The target is a Roadblock/LAMTOR2 domain-containing protein from Methanosarcinales.

Target sequence: MANIQDSLSEILKELKNTGDIEASVISSNQGLVMVSDVPENVPEARLGAYTATIMGSAKTVMEEIQKNPPNMLIIRSPDAITIIMEAGKLAILSSLFRDEMNIGLVIVEMEKACRKISKILE

Starting binder, an 89-residue minibinder: SPLKELEEILKYWLNGDKEKAVELMRKLQKKVKNNPRAVKLVKAVLSFMNQPAITGDTKEAYEAQKKYAYEHMPKEDAEKVIKMAEGLV

The two are predicted to dock like this:
């Protein structure tokens, strides 16, 4: 039986094999990295911490305007898109890709990955 | 033809089976990556599939999708994509 870390790593490998995703991180709600699939020069621990901070701030913004908490954030820059998505109650999935034309596909693929992550952790 | 495969993809997408639509679109993208006309048709359907993520499902978003189709492919292909989308709604 694969351990939790191996099972989560396989999910990231499958997500990358969809064809657009270049990097992904699964982290706790507090920003601790559980598994990652990132280039070697990427400081994954800091990315985990920043991801949790960004999601926490977004939750506060939505709460202050009396709306439900967000479950997904989209960060667009001229050369990349990062999507940060809650994976159940315990984890956050963050993925990086470039091709805006595929954003609808990537969102569905990440939602599927988040359901798998949630099943493993919960 | 890619148009028949795109019609199937849109059918799944509009009926709520978005995972199946995405699976089929990924396979089609790989199949036609070297066919410029087919890539333009795929991009038109992708534009429709992207609308919920960007603008939601509104009449304004649908009109923008139709404009994209007419701007990026021959008129007869654009009309077929639009007819497929209208027939499933």
């Amino acid at each position: 039986m694969a351990n939790i870390q191996d099972s989560l790593s396989e999910i990231l490998k499958e997500l990358k094999n969809t064809g657009d995703i270049e990097a992904s991180v699964i982290s706790s709600n507090q920003g601790l990295v559980m598994v990652s699939d990132v280039p070697e020069n990427v400081p994954e621990a800091r990315l985990g911490a920043y991801t949790a901070t960004i999601m926490g701030s977004a939750k506060t913004v939505m709460e202050e305007i009396q709306k439900n908490p967000p479950n997904m954030l989209i960060i667009r820059s001229p050369d990349a898109i990062t999507i940060i998505m809650e994976a159940g109650k315990l984890a956050i999935l963050s993925s990086l890709f470039r091709d805006e034309m595929n954003i609808g596909l990537v969102i569905v693929e990440m939602e599927k990955a988040c359901r798998k992550i949630s099943k493993i952790l919960e | 033809s890619p148009l028949k495969e795109l019609e199937e993809i849109l059918k799944y997408w509009l009926n709520g089976d978005k995972e199946k639509a995405v699976e089929l679109m990924r396979k089609l993208q790989k199949k036609v990556k070297n066919n410029p006309r087919a890539v333009k048709l795929v991009k038109a359907v992708l534009s429709f599939m992207n609308q919920p993520a960007i603008t939601g499902d509104t009449k304004e978003a649908y009109e923008a999708q139709k404009k994209y189709a007419y701007e990026h492919m021959p008129k007869e292909d654009a009309e077929k994509v639009i007819k497929m989308a209208e027939g499933l709604v």

Every structure and every effect on binding described here is computed, not measured.

The first step swaps the binder's Arg26 to Leu and Gln29 to Met, both on helix 2. Arg26 forms salt bridges with the target's Asp20 and Glu109, hydrogen-bonds to its Thr18 backbone and lies against its Leu105, while Gln29 hydrogen-bonds to the target's Asn102. The prediction marks this variant as strongly affinity-lowering, so the starting design remains the parent, the best design so far on which each step builds. No reliable binding mode emerges. Hydrophobic side chains probably cannot satisfy this polar patch, though I can't divide the blame between them.

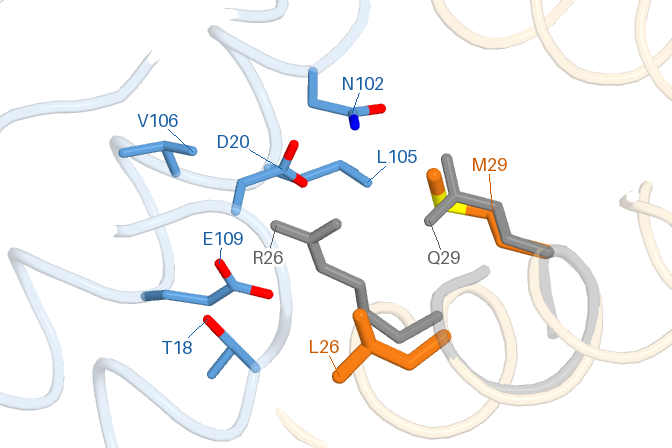
Arg26 to Leu and Gln29 to Met, overlaid on the parent's pose near target Thr18, Asp20, Asn102 and Glu109, with old side chains gray, new ones orange and target residues blue. Throughout, dashed lines are the polar contacts of just the one model drawn; the discussion ignores those that don't recur across predictions.

Next the binder's Val22 goes to Ser. This helix 2 valine nestles against Leu105, Val108 and Glu109 on a target helix. Should the swap be adopted, the target is expected to be held far more weakly. The binder no longer docks convincingly, and here a single swap is responsible. Serine is smaller and polar, so it likely leaves a gap and puts a hydroxyl where the target offers mostly hydrocarbon.

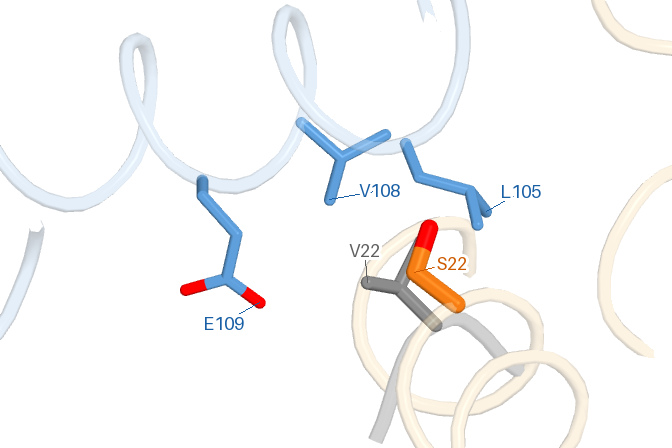
Val22 to Ser, with target Leu105, Val108 and Glu109.

The binder's Val22 now goes to Asn, together with Ser47 to Trp on helix 3, where the serine only grazes the target's Met101. Given these swaps, the variant is expected to fall far short of the parent. Its placement is uncertain. An amide may suit the valine's nonpolar seat as poorly as a hydroxyl does, but the bulky tryptophan could also be interfering.

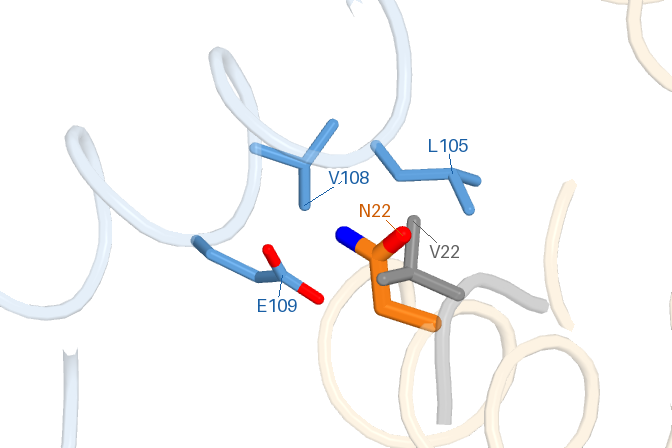
Val22 to Asn, overlaid on the parent's pose beside target Leu105, Val108 and Glu109.

The following step pairs the binder's Lys18 to Leu with Met49 to Tyr. Lys18, on helix 2, rests on the target's Val108, and Met49, on helix 3, on its Leu105. In a word, the prediction is worse, and by a long way. There is no dependable complex to inspect. A rigid ring may not fit where flexible methionine does, and leucine lacks lysine's reach and charge, so either swap could be at fault.

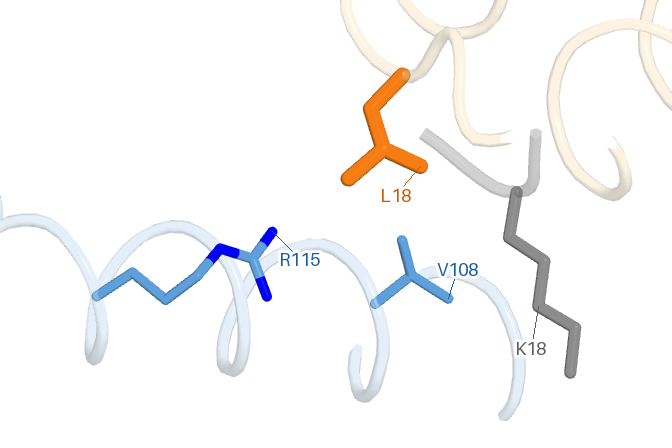
Lys18 to Leu, overlaid on the parent's pose near target Val108 and Arg115.

Then come the binder's Glu19 to Gln, Arg26 to Pro and Ala53 to Arg. Glu19, on helix 2, lies along the target's Lys112 and forms a salt bridge with its Arg115. Arg26 holds the target's Asp20 and Glu109, and Ala53, on helix 3, just brushes its Ile74 and Ile107. On the prediction, this variant may well bind far less tightly than the parent. It finds no settled position. Plausible causes abound: the salt bridges are removed, proline disrupts a helix, and a large charged group arrives beside hydrophobic residues.

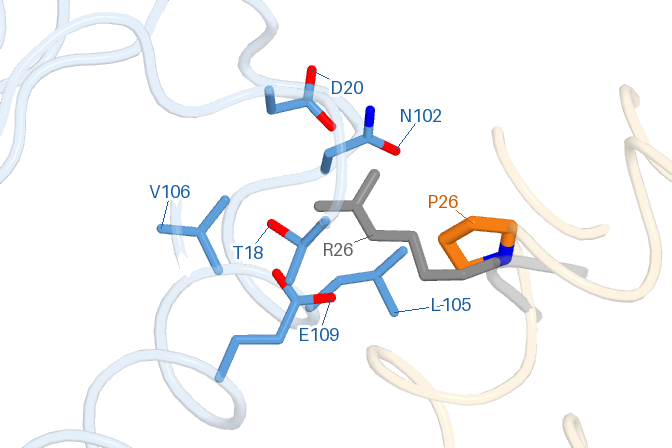
Arg26 to Pro, overlaid on the parent's pose near target Thr18, Asp20, Leu105 and Glu109.

The binder's Met73, a loop residue with no consistent target contact, goes to Leu. This variant is computed to be roughly affinity-preserving, and the parent is kept. Leucine makes no lasting contact either. Trading similar hydrophobic residues away from the interface presumably changes little that the target can sense.

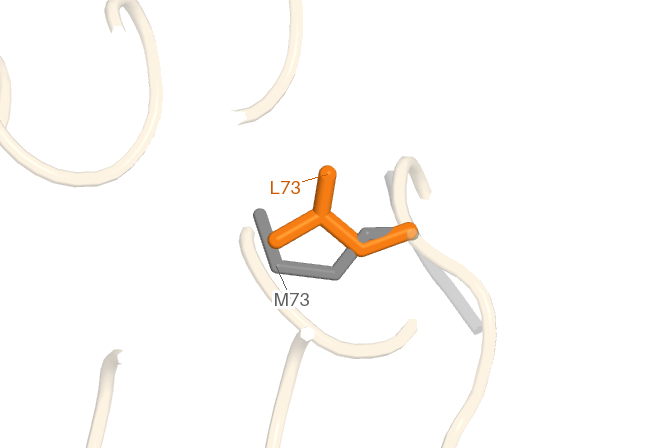
Met73 to Leu, with no target residue near enough to draw.

Now the binder's Arg26 goes to Tyr, Met49 to Gln and Asn50 to Gly. Arg26 pairs with the target's acidic residues, and Met49 covers its Leu105. Asn50, on helix 3, hydrogen-bonds to the target backbone at Met101 and Gly104 and touches Ile103. Were these swaps adopted, the predicted hold on the target would be much weaker. No trustworthy arrangement is found. Tyrosine has no positive charge, glutamine is more polar than methionine, and glycine has no side chain to bond with, so the damage may well be shared.

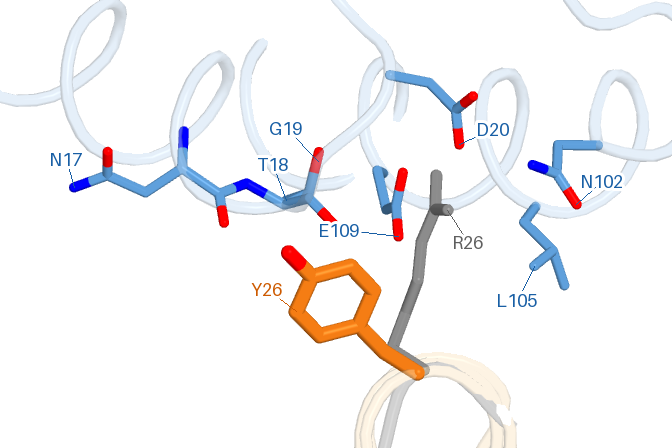
Arg26 to Tyr, overlaid on the parent's pose near target Thr18, Asp20, Asn102, Leu105 and Glu109.

The next step combines the binder's Glu19 to Gln, Asn50 to His and Ala53 to Met. In the parent these respectively pair with the target's Arg115, bond to its backbone at Met101 and Gly104, and skim its Ile74 and Ile107. With these changes, the variant is expected to bind less well than the parent. Gln19 loses the salt bridge, but hydrogen-bonds to the target's Val108 backbone and lies against Val108 and Lys112. His50 only grazes the target's Met101, Ile103 and Gly104, while Met53 settles onto its Gly104 and Ile107. The binder's Arg26 also loses its bond to the target's Thr18. My reading is that the new contacts do not repay the polar interactions given up.

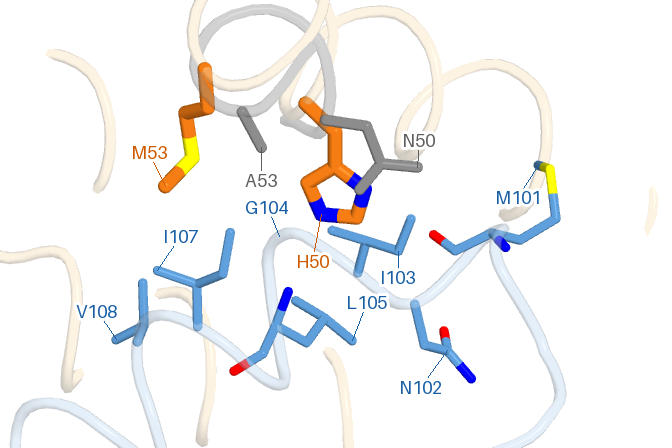
Asn50 to His and Ala53 to Met, with target Met101, Ile103, Gly104 and Ile107.

The binder's Asn35, in a loop, goes to Asp, and Tyr62, on helix 4, goes to Phe. Neither is in regular contact with the target. If I had to sum up the prediction in a word, it'd be better, and this variant becomes the parent. The new residues also stay off the target, and the binder's Leu46 loses its contact with the target's Met101. The contacts don't explain the gain. An effect on the binder's own fold is possible, from either swap or both.

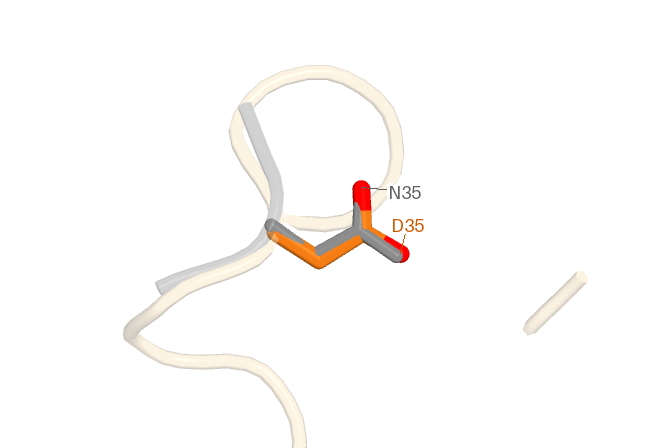
Asn35 to Asp, with no target residue within drawing range.

On this parent, the binder's Glu19 goes to Ala and Leu46 to Lys. Glu19 meets the target's Lys112 and Arg115, and Leu46, on helix 3, presses on its Leu105. Taken together, the swaps are predicted to leave binding far weaker than the parent's. The model cannot place the binder with confidence. Burying a charge against leucine is likely costly, and removing the salt bridge may add to that.

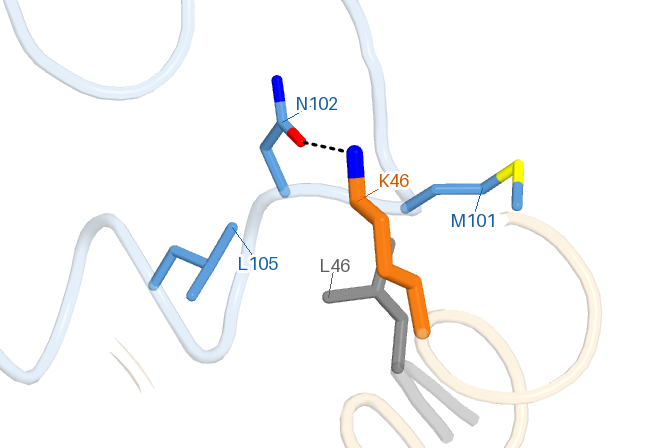
Leu46 to Lys, with target Met101, Asn102 and Leu105.

Next are the binder's Lys30 to Gln, Lys43 to Val and Met49 to Glu. Lys30, on helix 2, has no persistent target contact, whereas on helix 3 Lys43 leans on the target's Met101 and Met49 on its Leu105. The variant is computed to be sharply affinity-lowering. It yields no credible binding mode. I suspect the carboxylate beside the target's Leu105, although the shorter valine may also fail to reach its Met101.

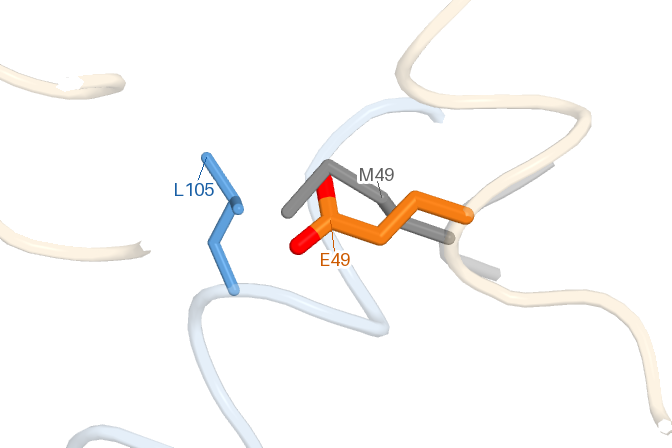
Met49 to Glu, overlaid on the parent's pose beside target Leu105.

The binder's Glu19 then goes to Ser, Arg26 to Val and Gln29 to Met. These helix 2 residues engage, in order, the target's Arg115, its Thr18, Asp20 and Glu109, and its Asn102. Should the set be adopted, the modelled grip on the target will be far weaker. The docking is again unresolved. Helix 2 is stripped of its salt bridges and hydrogen bonds to the target, which probably removes much of what holds it in register.

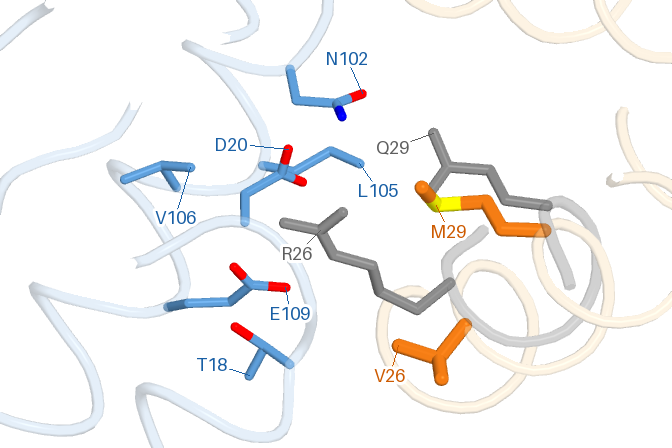
Arg26 to Val and Gln29 to Met, overlaid on the parent's pose near target Thr18, Asp20, Asn102 and Glu109.

Another step takes the binder's Glu19 to Gln, Gln29 to Thr and Leu46 to Arg. The old residues contact the target's Lys112 and Arg115, its Asn102, and its Leu105, respectively. Given these swaps, predicted binding falls well below the parent's. No well-defined complex forms in the model. Gln19 has already appeared in a variant that still docks, so suspicion falls more on the charge at position 46, perhaps compounded by the shorter side chain at 29.

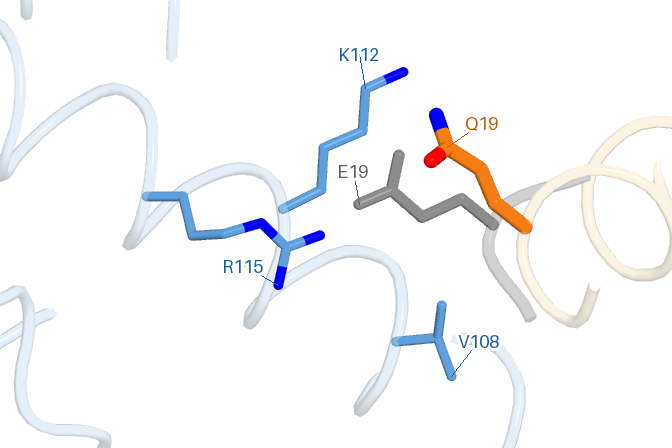
Glu19 to Gln, overlaid on the parent's pose near target Val108, Lys112 and Arg115.

The binder's Ala53, which in this parent lightly touches the target's Ile107, goes to Gly. In one word, the predicted result is worse. Glycine keeps no stable contact with the target. Only a methyl group has gone, but it may supply useful hydrophobic contact, and glycine also tends to loosen a helix.

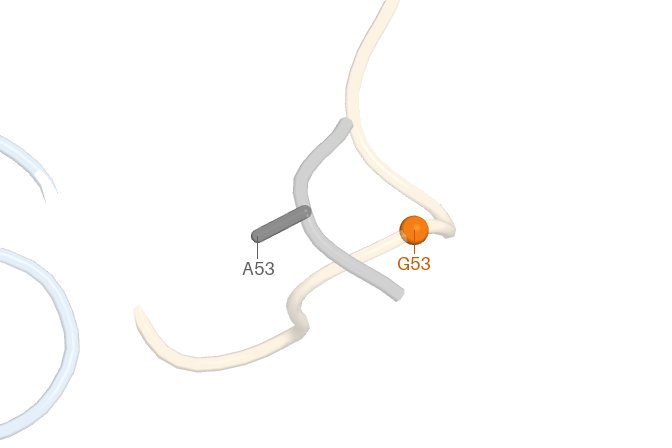
Ala53 to Gly, with the parent overlaid on the new pose and no target residue near enough to draw.

Now the binder's Glu5 goes to Asp on helix 1, Gln51 to Thr on helix 3 and Thr58 to Val on helix 4. None of the old residues holds a contact with the target. By the computation, this variant may well bind more tightly than the parent, and it takes over that role. The new side chains don't engage the target either, though the binder's Arg26 now also packs against the target's Asp20. That small shift hardly explains the gain, and no one swap can be credited.

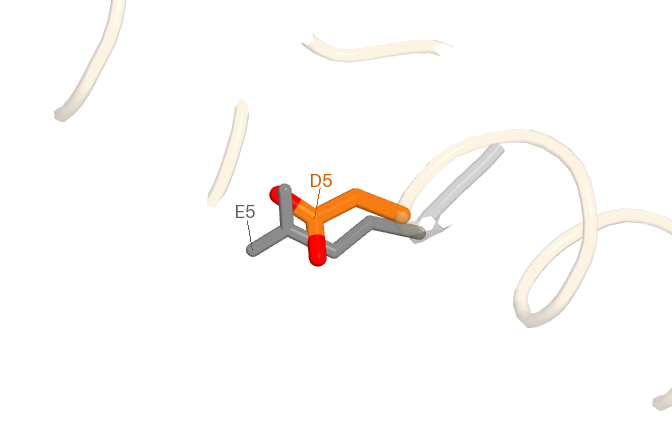
Glu5 to Asp, with no target residue close enough to show.

The binder's Gln65, on helix 4 and without a regular target partner, goes to Leu. The prediction rates this as about affinity-preserving, so the parent stands. Leu65 also stays clear of the target. The binder's Arg26 loses the extra packing on the target's Asp20, which suggests that this contact matters little.

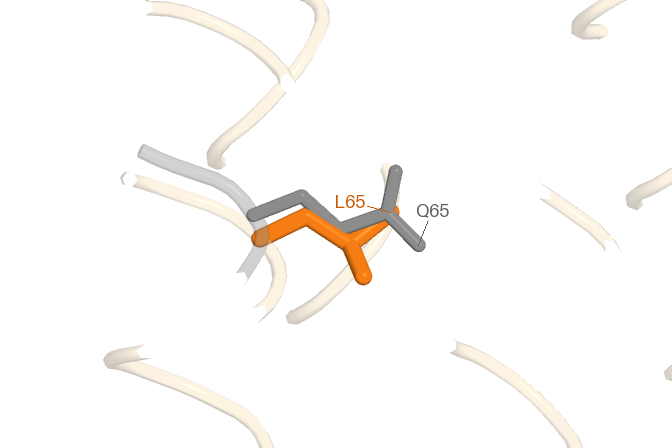
Gln65 to Leu, with no target residue in drawing range.

The binder's Pro52, on helix 3, goes to Asn. The proline makes no sustained contact with the target. If the swap is adopted, the target is predicted to be held more tightly, and the variant becomes the parent. Asn52 has no steady target partner either, and Arg26 again gives up its packing on the target's Asp20, so the contacts offer no explanation. Replacing proline restores a backbone NH and allows more freedom, which might help the binder's neighbouring Asn50, Ala53 and Ile54 settle into place.

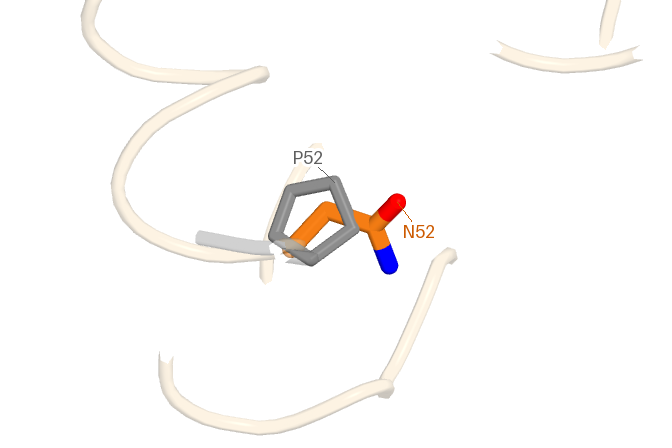
Pro52 to Asn, with no target residue near enough to show.

The binder's Glu19 goes to Trp, Gln29 to Thr and Ile54 to Ser. Glu19 meets the target's Lys112 and Arg115, Gln29 bonds to its Asn102, and Ile54, on helix 3, rests on its Ile103. Given this combination, the variant is expected to fall short of the parent. Trp19 lies against the target's Glu109 and Lys112 but cannot form the salt bridge. Thr29 loses touch with the target, and Ser54 only skims its Ile74 and Ile107. The ring's packing apparently does not make up for these losses.

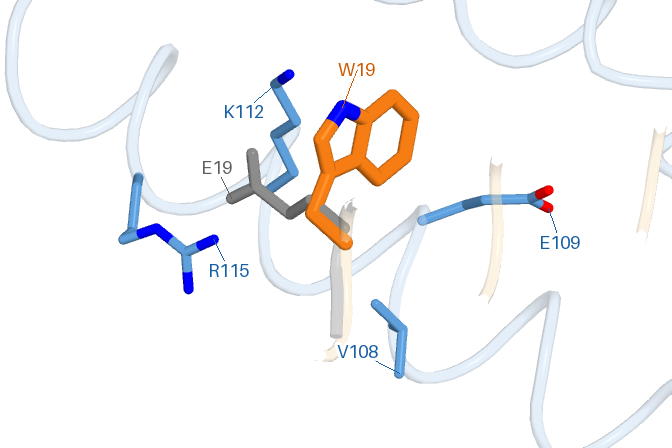
Glu19 to Trp, with target Val108, Glu109, Lys112 and Arg115.

The best design overall is therefore the one from the Pro52 to Asn step, which also carries Glu5 to Asp, Asn35 to Asp, Gln51 to Thr, Thr58 to Val and Tyr62 to Phe. It is predicted to bind far better than the start, with a confidently modelled interface.

Final sequence: SPLKDLEEILKYWLNGDKEKAVELMRKLQKKVKNDPRAVKLVKAVLSFMNTNAITGDVKEAFEAQKKYAYEHMPKEDAEKVIKMAEGLV

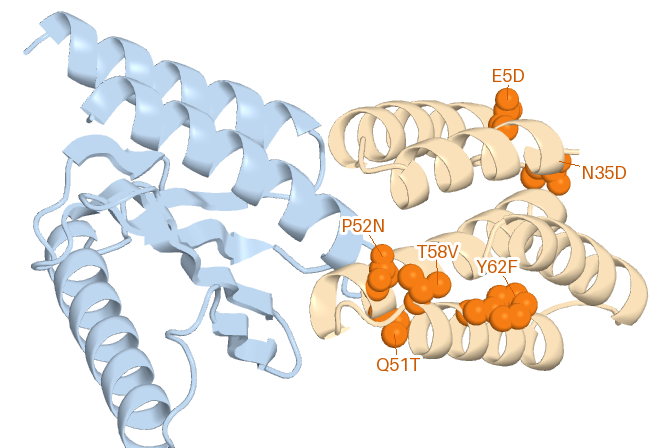
The whole final complex, with the target pale blue, the binder pale orange and side chains that differ from the start as orange spheres.

For this target, the predictions favor a nonpolar centre bordered by matched polar groups. The binder's Val22, Met25, Leu46 and Met49 surround the target's Leu105, while Trp13, Lys18 and Val22 cover its Val108. Further along, the binder's Lys43, Ala53 and Ile54 meet the target's Met101, Ile107 and Ile103, respectively. Single swaps argue for a hydrophobic side chain at 22 and against glycine at 53. Combined swaps also argue against charge at 46 or 49.

Around that centre, the predictions favor keeping the binder's Arg26 for the target's Asp20, Glu109 and Thr18 backbone, and an acid at 19 for its Arg115. They also favor amides at binder positions 29 and 50, for the target's Asn102 and its backbone at Met101 and Gly104. These residues are only ever changed in combination, so their individual worth is uncertain, but every variant that replaces one fares worse. All the predicted gains come from positions without steady target contact, so the favored course is to preserve the binding face and vary the scaffold that supports it.